# Recognition of RsfS by a nanobody

The site considered here on RsfS, the ribosomal silencing factor of *Pediococcus*, posed a problem of mixed chemistry. Its helices and strands presented leucines, tryptophans and tyrosines alongside charged side chains. A partner had to cover the nonpolar surface while leaving polar groups either hydrogen-bonded or open to water.

Target sequence: MNNEEKLELIVKAADSKRAENTVVLNVREISTLADYFIITSADSNRQVGAIADEILEKAKENNLEIRRIEGQRAAEWILIDLGDIVINVFQSDQRKYYNLEKLWSQADAVETTDWITE

Starting nanobody: QVQLVEYGGGSVQAGGYLRLSCVASGSISSIIEMGWYRQAPGKERELVASITPGGSTNYADSVKGRFTISRDNAKNTVYLQMNSLKPEDTAVYYCAARVLYGLLELYWGQGTQVTVSS

Predicted starting complex, target first:
Amino acid sequence: MNNEEKLELIVKAADSKRAENTVVLNVREISTLADYFIITSADSNRQVGAIADEILEKAKENNLEIRRIEGQRAAEWILIDLGDIVINVFQSDQRKYYNLEKLWSQADAVETTDWITE
Amino acid sequence: QVQLVEYGGGSVQAGGYLRLSCVASGSISSIIEMGWYRQAPGKERELVASITPGGSTNYADSVKGRFTISRDNAKNTVYLQMNSLKPEDTAVYYCAARVLYGLLELYWGQGTQVTVSS
């Protein structure tokens, strides 16, 4: 799968569990950590866990390598490292606190409107 | 790696004030949070205050209204202004930094002693 196909897969997986405010940032020129960061959120820790579980399930179904998962037990901020794509699933208050979008405000946003229902 | 150096500890009478500073160096672009922890003899290390590059802050209840954390992004320096000091504030104060890949890990300074006499 190319990166666009992976981004679509992940964004749709998150949307299917009603993730809120999903943002995809192209960080290729500003970070050495990945090419893309996906940032999404939910109001409860349980829903954060459900979003992350769906992303992981879809990644496994499509034979994507999962390099690392952090934060899954507390489900306040779950980081899923797929190599070139890093997904951050936040509980809403944690998202506001860390404000990673501000930290990488120079990154180009990837359009996701065709991948999100509503 | 990230290196942290604390300054500004010392002895002061109850009701006094101190200002701590912490200078970060090394691989600082990955830092998503900095803060201060303290450890009194026989007690566990506890969070005092934290700050993000975007300016979000968090405070322990025991210091709210008396301590202020701030950040100078240009100098990679975090400050803790400690006012209305009490003997209970006596502890070793540690600067800490959280990086993107280390959600469960913090980098620590060597610590600076703060002693508040009655």

Residues are numbered sequentially along each chain, without an antibody numbering scheme. All structures and outcomes were computed, and experiments would be needed to confirm them.

In the starting model, the binder's CDR1 and CDR2 loops gathered around target Tyr97 and Tyr98, while CDR3 lay across the strands. Each candidate carried one swap in the reference, meaning the best design up to that point.

## 1. Ser50Tyr

With Ser50Tyr in CDR2, the candidate ranked far worse. The serine hydroxyl had hydrogen-bonded to target Tyr97, and after the swap no reliable binding pose emerged. Tyrosine also carries a hydroxyl, but its ring probably placed that group too far out and crowded the site.

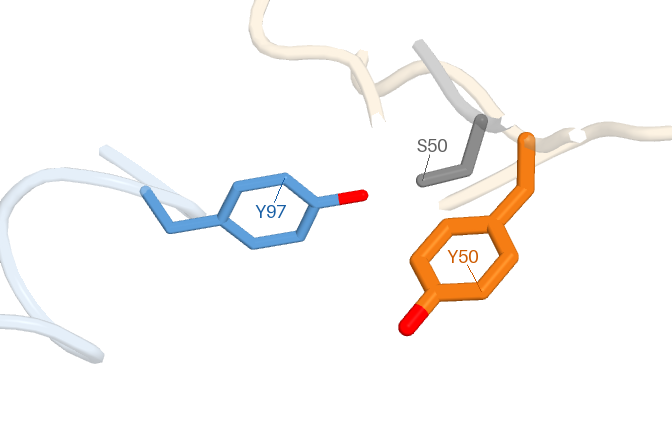
Ser50Tyr beside target Tyr97, with the old side chain gray, the new one orange and the target's residues blue. Only one of the repeated predictions is pictured each time, with dashes for its possible hydrogen bonds; some don't hold up in repeat predictions, and the text doesn't count them.

## 2. Glu33Ile

The CDR1 swap Glu33Ile made predicted affinity fall sharply. Glutamate had rested against target Tyr97 and Tyr98 and hydrogen-bonded to both. The isoleucine side chain cannot accept such bonds, a likely reason why the complex could no longer be modelled with confidence.

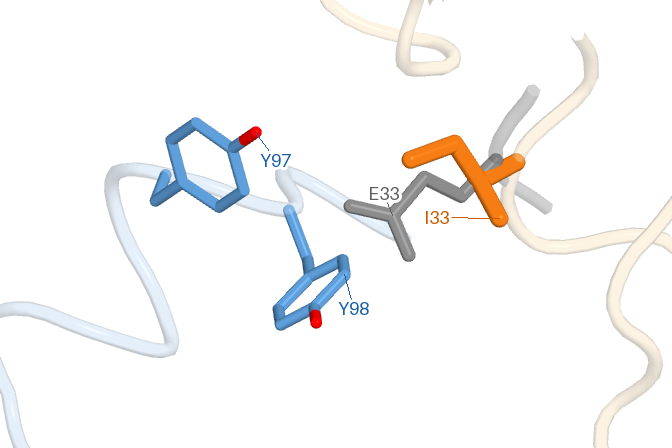
Glu33Ile with target Tyr97 and Tyr98.

## 3. Glu33Val

Glu33Val underperformed badly in silico, leaving the binder's placement uncertain. Valine is smaller than isoleucine but equally unable to partner the target's tyrosine hydroxyls, which suggested that lost polar chemistry mattered more than bulk.

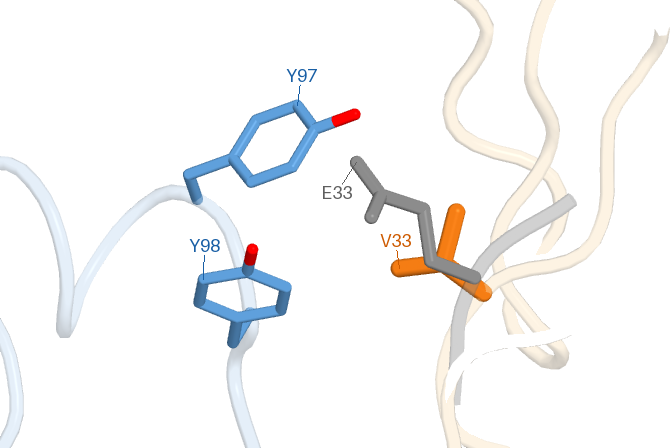
Glu33Val beside target Tyr97 and Tyr98.

## 4. Tyr101Phe

In CDR3, Tyr101Phe left the ranking about level and was not kept. Tyrosine had hydrogen-bonded to the backbone of target Leu33 and lain against Leu33, Arg68 and Asp81. Phenylalanine lost the bond, retained those neighbours and added target Leu79 and Val86. The extra nonpolar contact may have offset the missing hydroxyl.

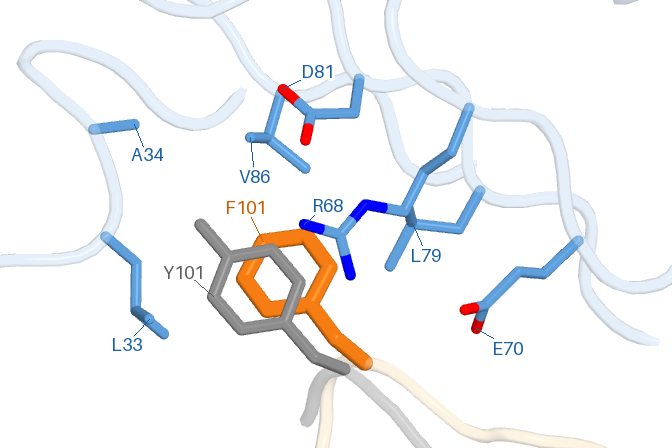
Tyr101Phe among target Leu33, Arg68, Leu79, Asp81 and Val86.

## 5. Ser56Ile

After Ser56Ile in CDR2, the modelled interface deteriorated severely. Serine had touched target Tyr97 and hydrogen-bonded to its backbone, whereas the isoleucine candidate had no dependable pose. A branched hydrocarbon was probably a poor neighbour for that polar stretch of main chain.

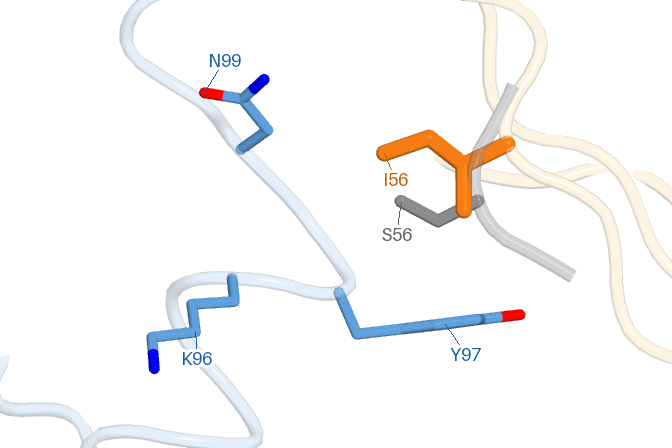
Ser56Ile near target Lys96, Tyr97 and Asn99.

## 6. Glu33Ala

The Glu33Ala candidate ranked far worse and could not be placed reliably. Alanine is too small to cause much crowding, so the result pointed to the loss of glutamate's own interactions with target Tyr97 and Tyr98.

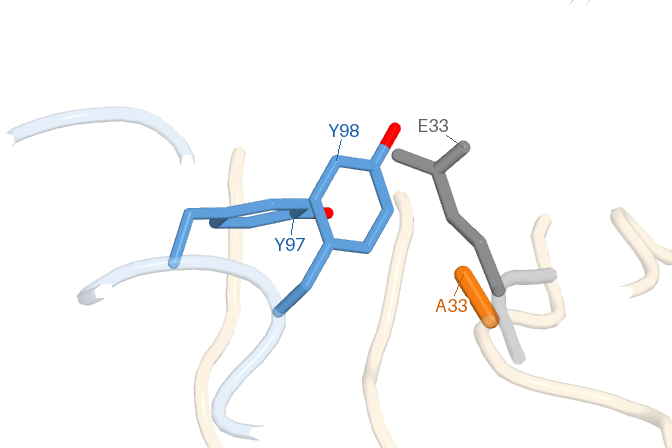
Glu33Ala with target Tyr97 and Tyr98.

## 7. Glu33Trp

With Glu33Trp, predicted affinity fell steeply, and no convincing complex was obtained. Tryptophan offers a broad ring and a hydrogen-bond donor, but these apparently could not replace a carboxylate accepting bonds from the target tyrosines.

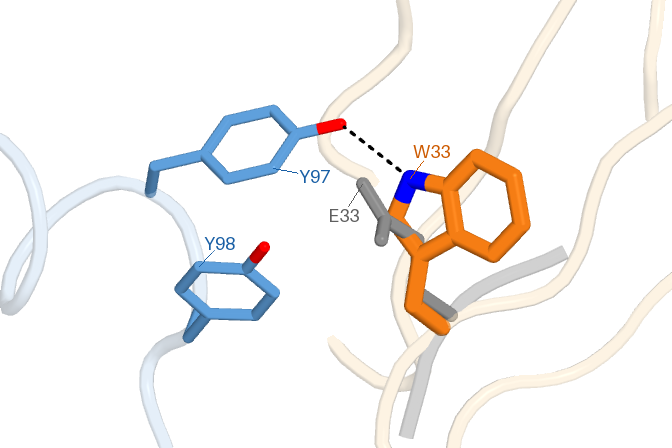
Glu33Trp beside target Tyr97 and Tyr98.

## 8. Ile32Val

Ile32Val, in CDR1, improved the modelled interface and gave a new reference. Valine, one carbon smaller, kept isoleucine's contacts with target Trp77, Tyr98 and Leu100. Elsewhere, binder Arg98 gained a hydrogen bond to target Tyr98, and binder Leu103 reached target Leu79. The trimmed side chain may have let CDR3 settle more closely.

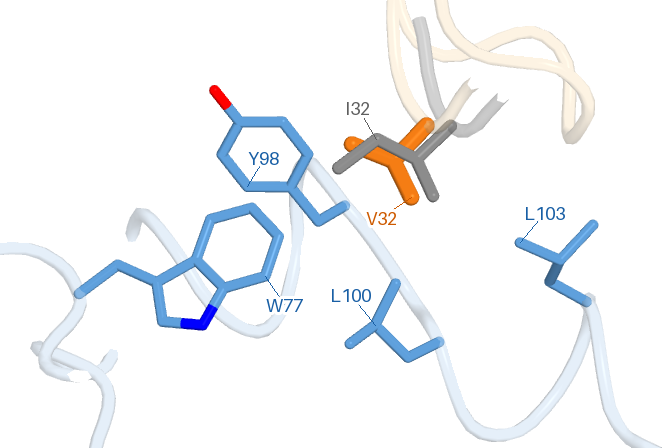
Ile32Val among target Trp77, Tyr98, Leu100 and Leu103.

## 9. Leu104Arg

The CDR3 swap Leu104Arg left predicted affinity essentially unchanged and was not adopted. Both side chains only grazed target Glu70 and Gly71, so the new positive charge formed no salt bridge with the nearby acid. Binder Arg98 lost its packing against target Tyr98 at no evident cost.

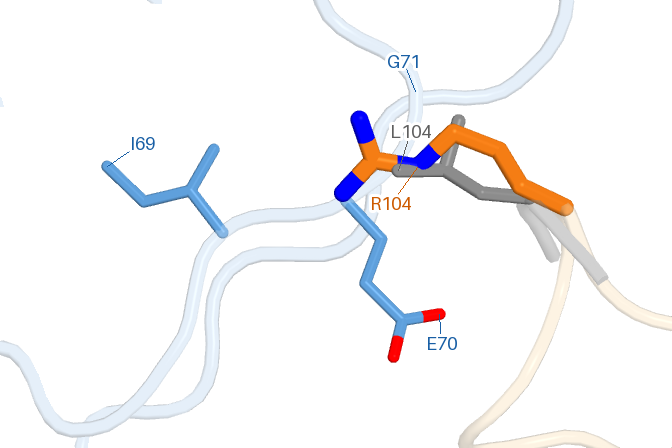
Leu104Arg near target Ile69, Glu70 and Gly71.

## 10. Gly102Pro

Gly102Pro, also in CDR3, ranked far worse. The glycine backbone had hydrogen-bonded to target Glu70, which proline scarcely reached, and binder Tyr101 lost a backbone bond to target Arg68. Proline lacks an amide hydrogen and restricts the main chain, and either property could have disturbed this loop.

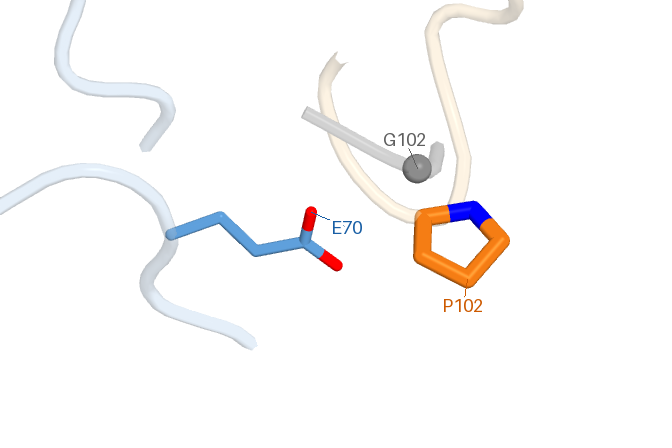
Gly102Pro beside target Glu70.

## 11. Thr52Ile

The candidate with Thr52Ile in CDR2 underperformed by a wide margin in silico. Isoleucine still lay against target Tyr97 and Tyr98, as threonine had. However, binder Ser56 lost its hydrogen bond and packing with Tyr97, and binder Val32 parted from Tyr98. The larger side chain seemed to hold its neighbours off the target.

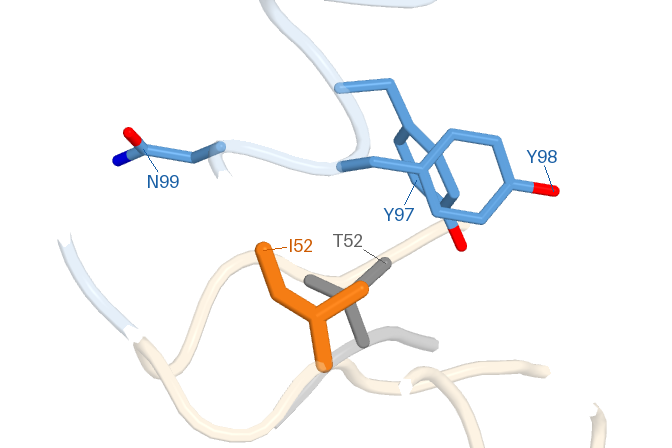
Thr52Ile with target Tyr97, Tyr98 and Asn99.

## 12. Leu103Val

When the binder's CDR3 received Leu103Val, predicted affinity fell. Leucine had contacted target Glu70, Trp77 and Leu79, with its backbone hydrogen-bonded to Glu70, while valine met only target Arg68. Binder Leu104 moved onto Trp77, but binder Leu100 left it, and binder Tyr101 lost its Leu79 contact and its backbone bond to Arg68. The shorter side chain, branched nearer the backbone, apparently reseated the loop less favourably.

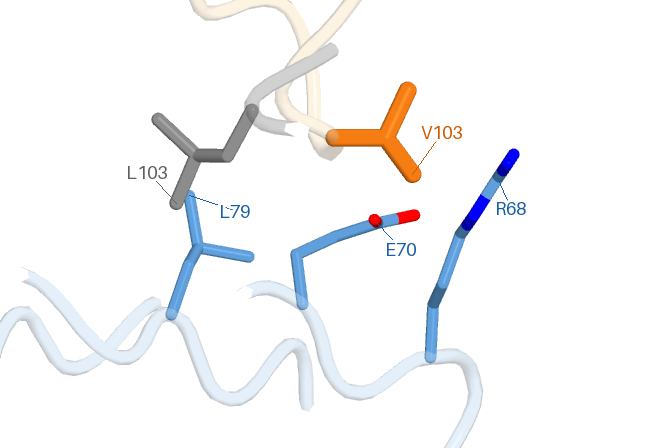
Leu103Val with target Arg68, Glu70 and Leu79, the old binder superposed on the new pose.

## 13. Glu33Trp

Glu33Trp, now made in the Val32 reference, ranked far worse. This time a pose was obtained, in which tryptophan touched target Tyr97 and Tyr98 but hydrogen-bonded only to Tyr97. Binder Val32 and Arg98 lost their packing against Tyr98, and binder Leu103 withdrew from target Leu79. The ring seemed to supply only part of glutamate's bonding while displacing other contacts.

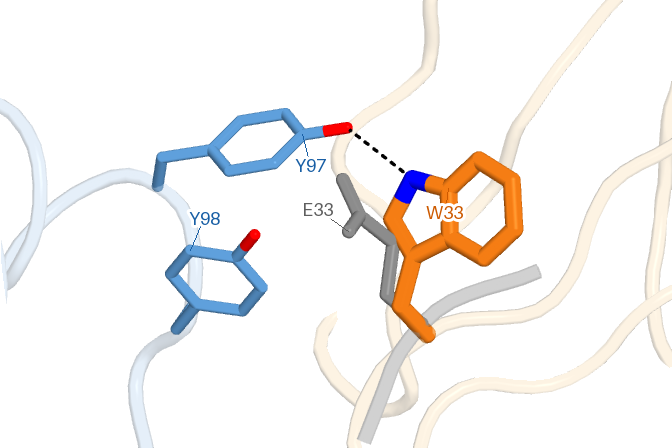
Glu33Trp with target Tyr97 and Tyr98.

## 14. Asn58Phe

With Asn58Phe in CDR2, the modelled interface deteriorated greatly, and no trustworthy pose remained. Asparagine had only brushed target Tyr97, so its direct contacts did not explain a loss this large.

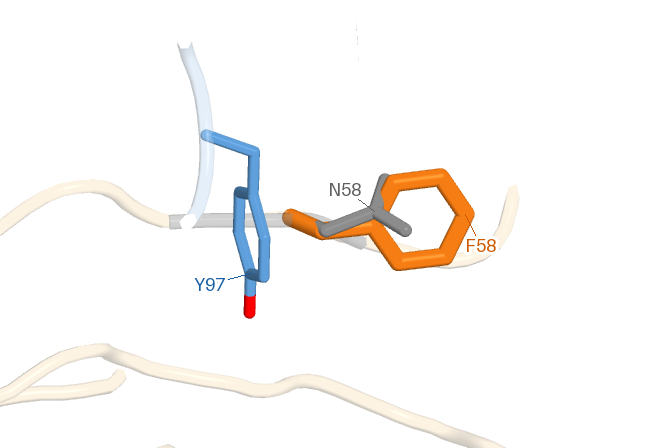
Asn58Phe near target Tyr97, the variant superposed on the earlier design's pose.

## 15. Tyr101Arg

Tyr101Arg performed about as well as the reference in silico and was not kept. Arginine preserved the contact with target Leu33 and the backbone bond to target Arg68, but gave up tyrosine's packing against Arg68, Leu79 and Asp81. Binder Thr52 gained a hydrogen bond to the target Tyr97 backbone, while binder Arg98 lost its bond to Tyr98. A ring at position 101 thus appeared dispensable.

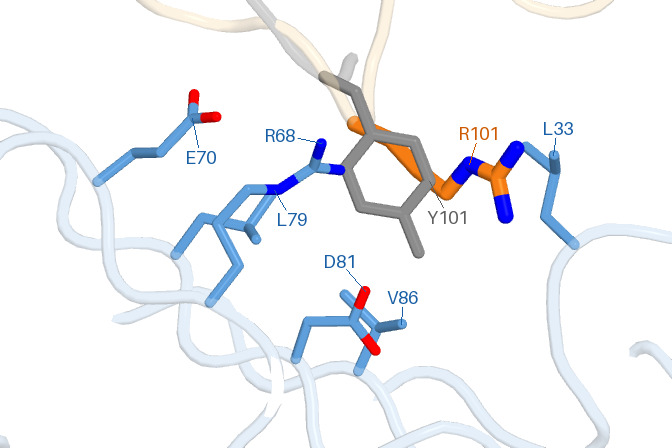
Tyr101Arg among target Leu33, Arg68, Leu79 and Asp81.

## 16. Val32Tyr

Val32Tyr brought a large fall in predicted affinity. Valine had nestled against target Trp77, Tyr98 and Leu100, whereas the tyrosine candidate could not be positioned with confidence. A space that admitted isoleucine and favoured valine probably had no room for a phenol ring.

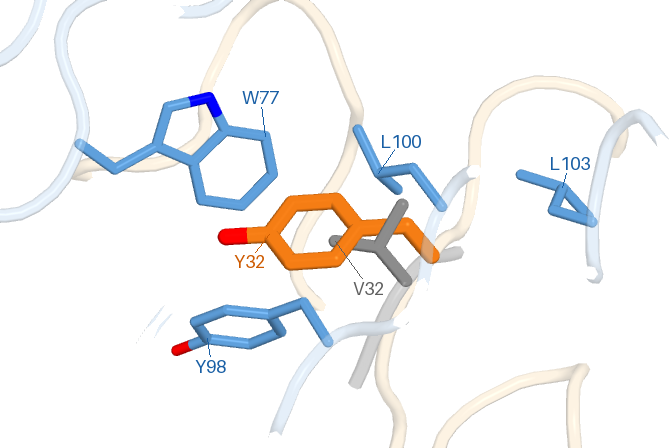
Val32Tyr among target Trp77, Tyr98, Leu100 and Leu103.

## 17. Glu33Ile

Repeated in the Val32 reference, Glu33Ile again ranked far worse and gave no credible pose. The smaller neighbour evidently did not compensate for removing glutamate's hydrogen bonds to target Tyr97 and Tyr98.

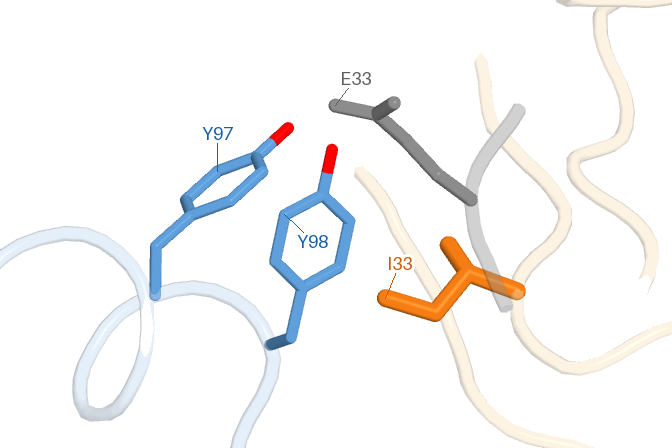
Glu33Ile beside target Tyr97 and Tyr98.

## 18. Gly54Ile

The candidate with Gly54Ile in CDR2 outperformed the reference in silico and replaced it. Glycine had made only glancing contact with target Lys102, whereas isoleucine fitted against target Asn99, Lys102 and Leu103. Covering this additional surface plausibly outweighed the loss of packing between binder Arg98 and target Tyr98.

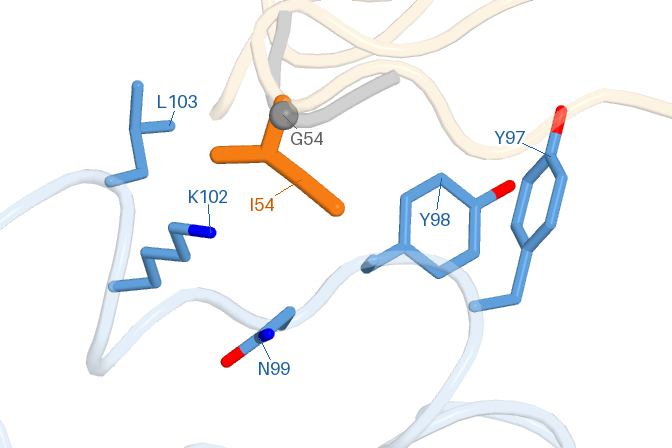
Gly54Ile with target Asn99, Lys102 and Leu103.

## 19. Tyr101Phe

In the new reference, Tyr101Phe left predicted affinity about the same, and tyrosine was retained. Both rings contacted target Leu33, Arg68, Leu79, Asp81 and Val86, although phenylalanine lacked the backbone hydrogen bond to Arg68. Neither that bond nor the hydroxyl appeared to contribute much.

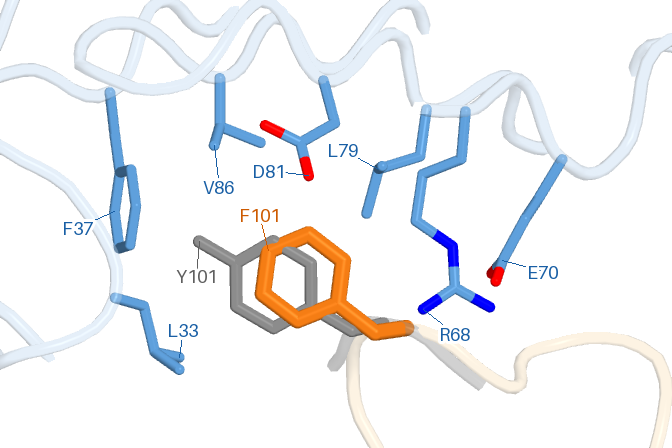
Tyr101Phe among target Leu33, Arg68, Leu79, Asp81 and Val86.

## What the target asked of a binder

The best design combined Ile32Val and Gly54Ile. It ranked far better than the starting nanobody, and its interface was predicted with confidence.

Final sequence: QVQLVEYGGGSVQAGGYLRLSCVASGSISSIVEMGWYRQAPGKERELVASITPIGSTNYADSVKGRFTISRDNAKNTVYLQMNSLKPEDTAVYYCAARVLYGLLELYWGQGTQVTVSS

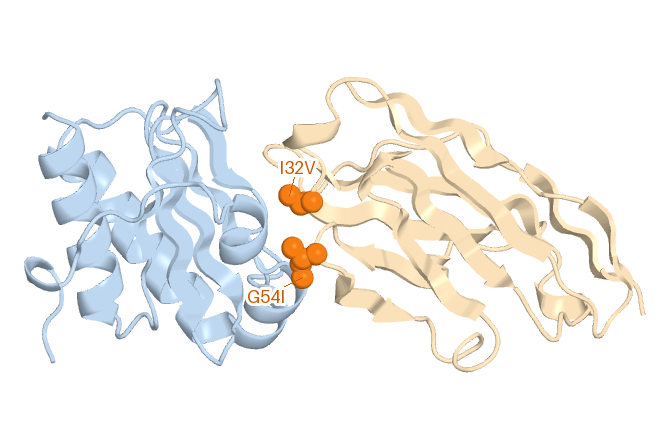
The final complex, with the target pale blue, the binder pale orange and the side chains changed by Ile32Val and Gly54Ile as orange spheres.

Around target Tyr97 and Tyr98, the predictions favoured polar binder residues: glutamate at 33, hydrogen-bonded to both tyrosines, supported by serines at 50 and 56 and a compact threonine at 52. Every swap tried in this group was very costly.

On either side, they favoured aliphatic side chains sized to the available space, with binder Val32 against target Trp77 and binder Ile54 against target Asn99, Lys102 and Leu103. In CDR3, the preferred model had binder Leu100 (never varied) and Leu103 covering target Trp77 and Leu79, with the backbone of binder Gly102 and Leu103 bonded to target Glu70. Binder position 101 tolerated phenylalanine or arginine, and 104 tolerated arginine, all without gain.

The predictions argued against replacing the binder's polar cluster with nonpolar or bulky groups, placing aromatic rings at 32 or 58, putting proline at 102, or shortening the leucine at 103.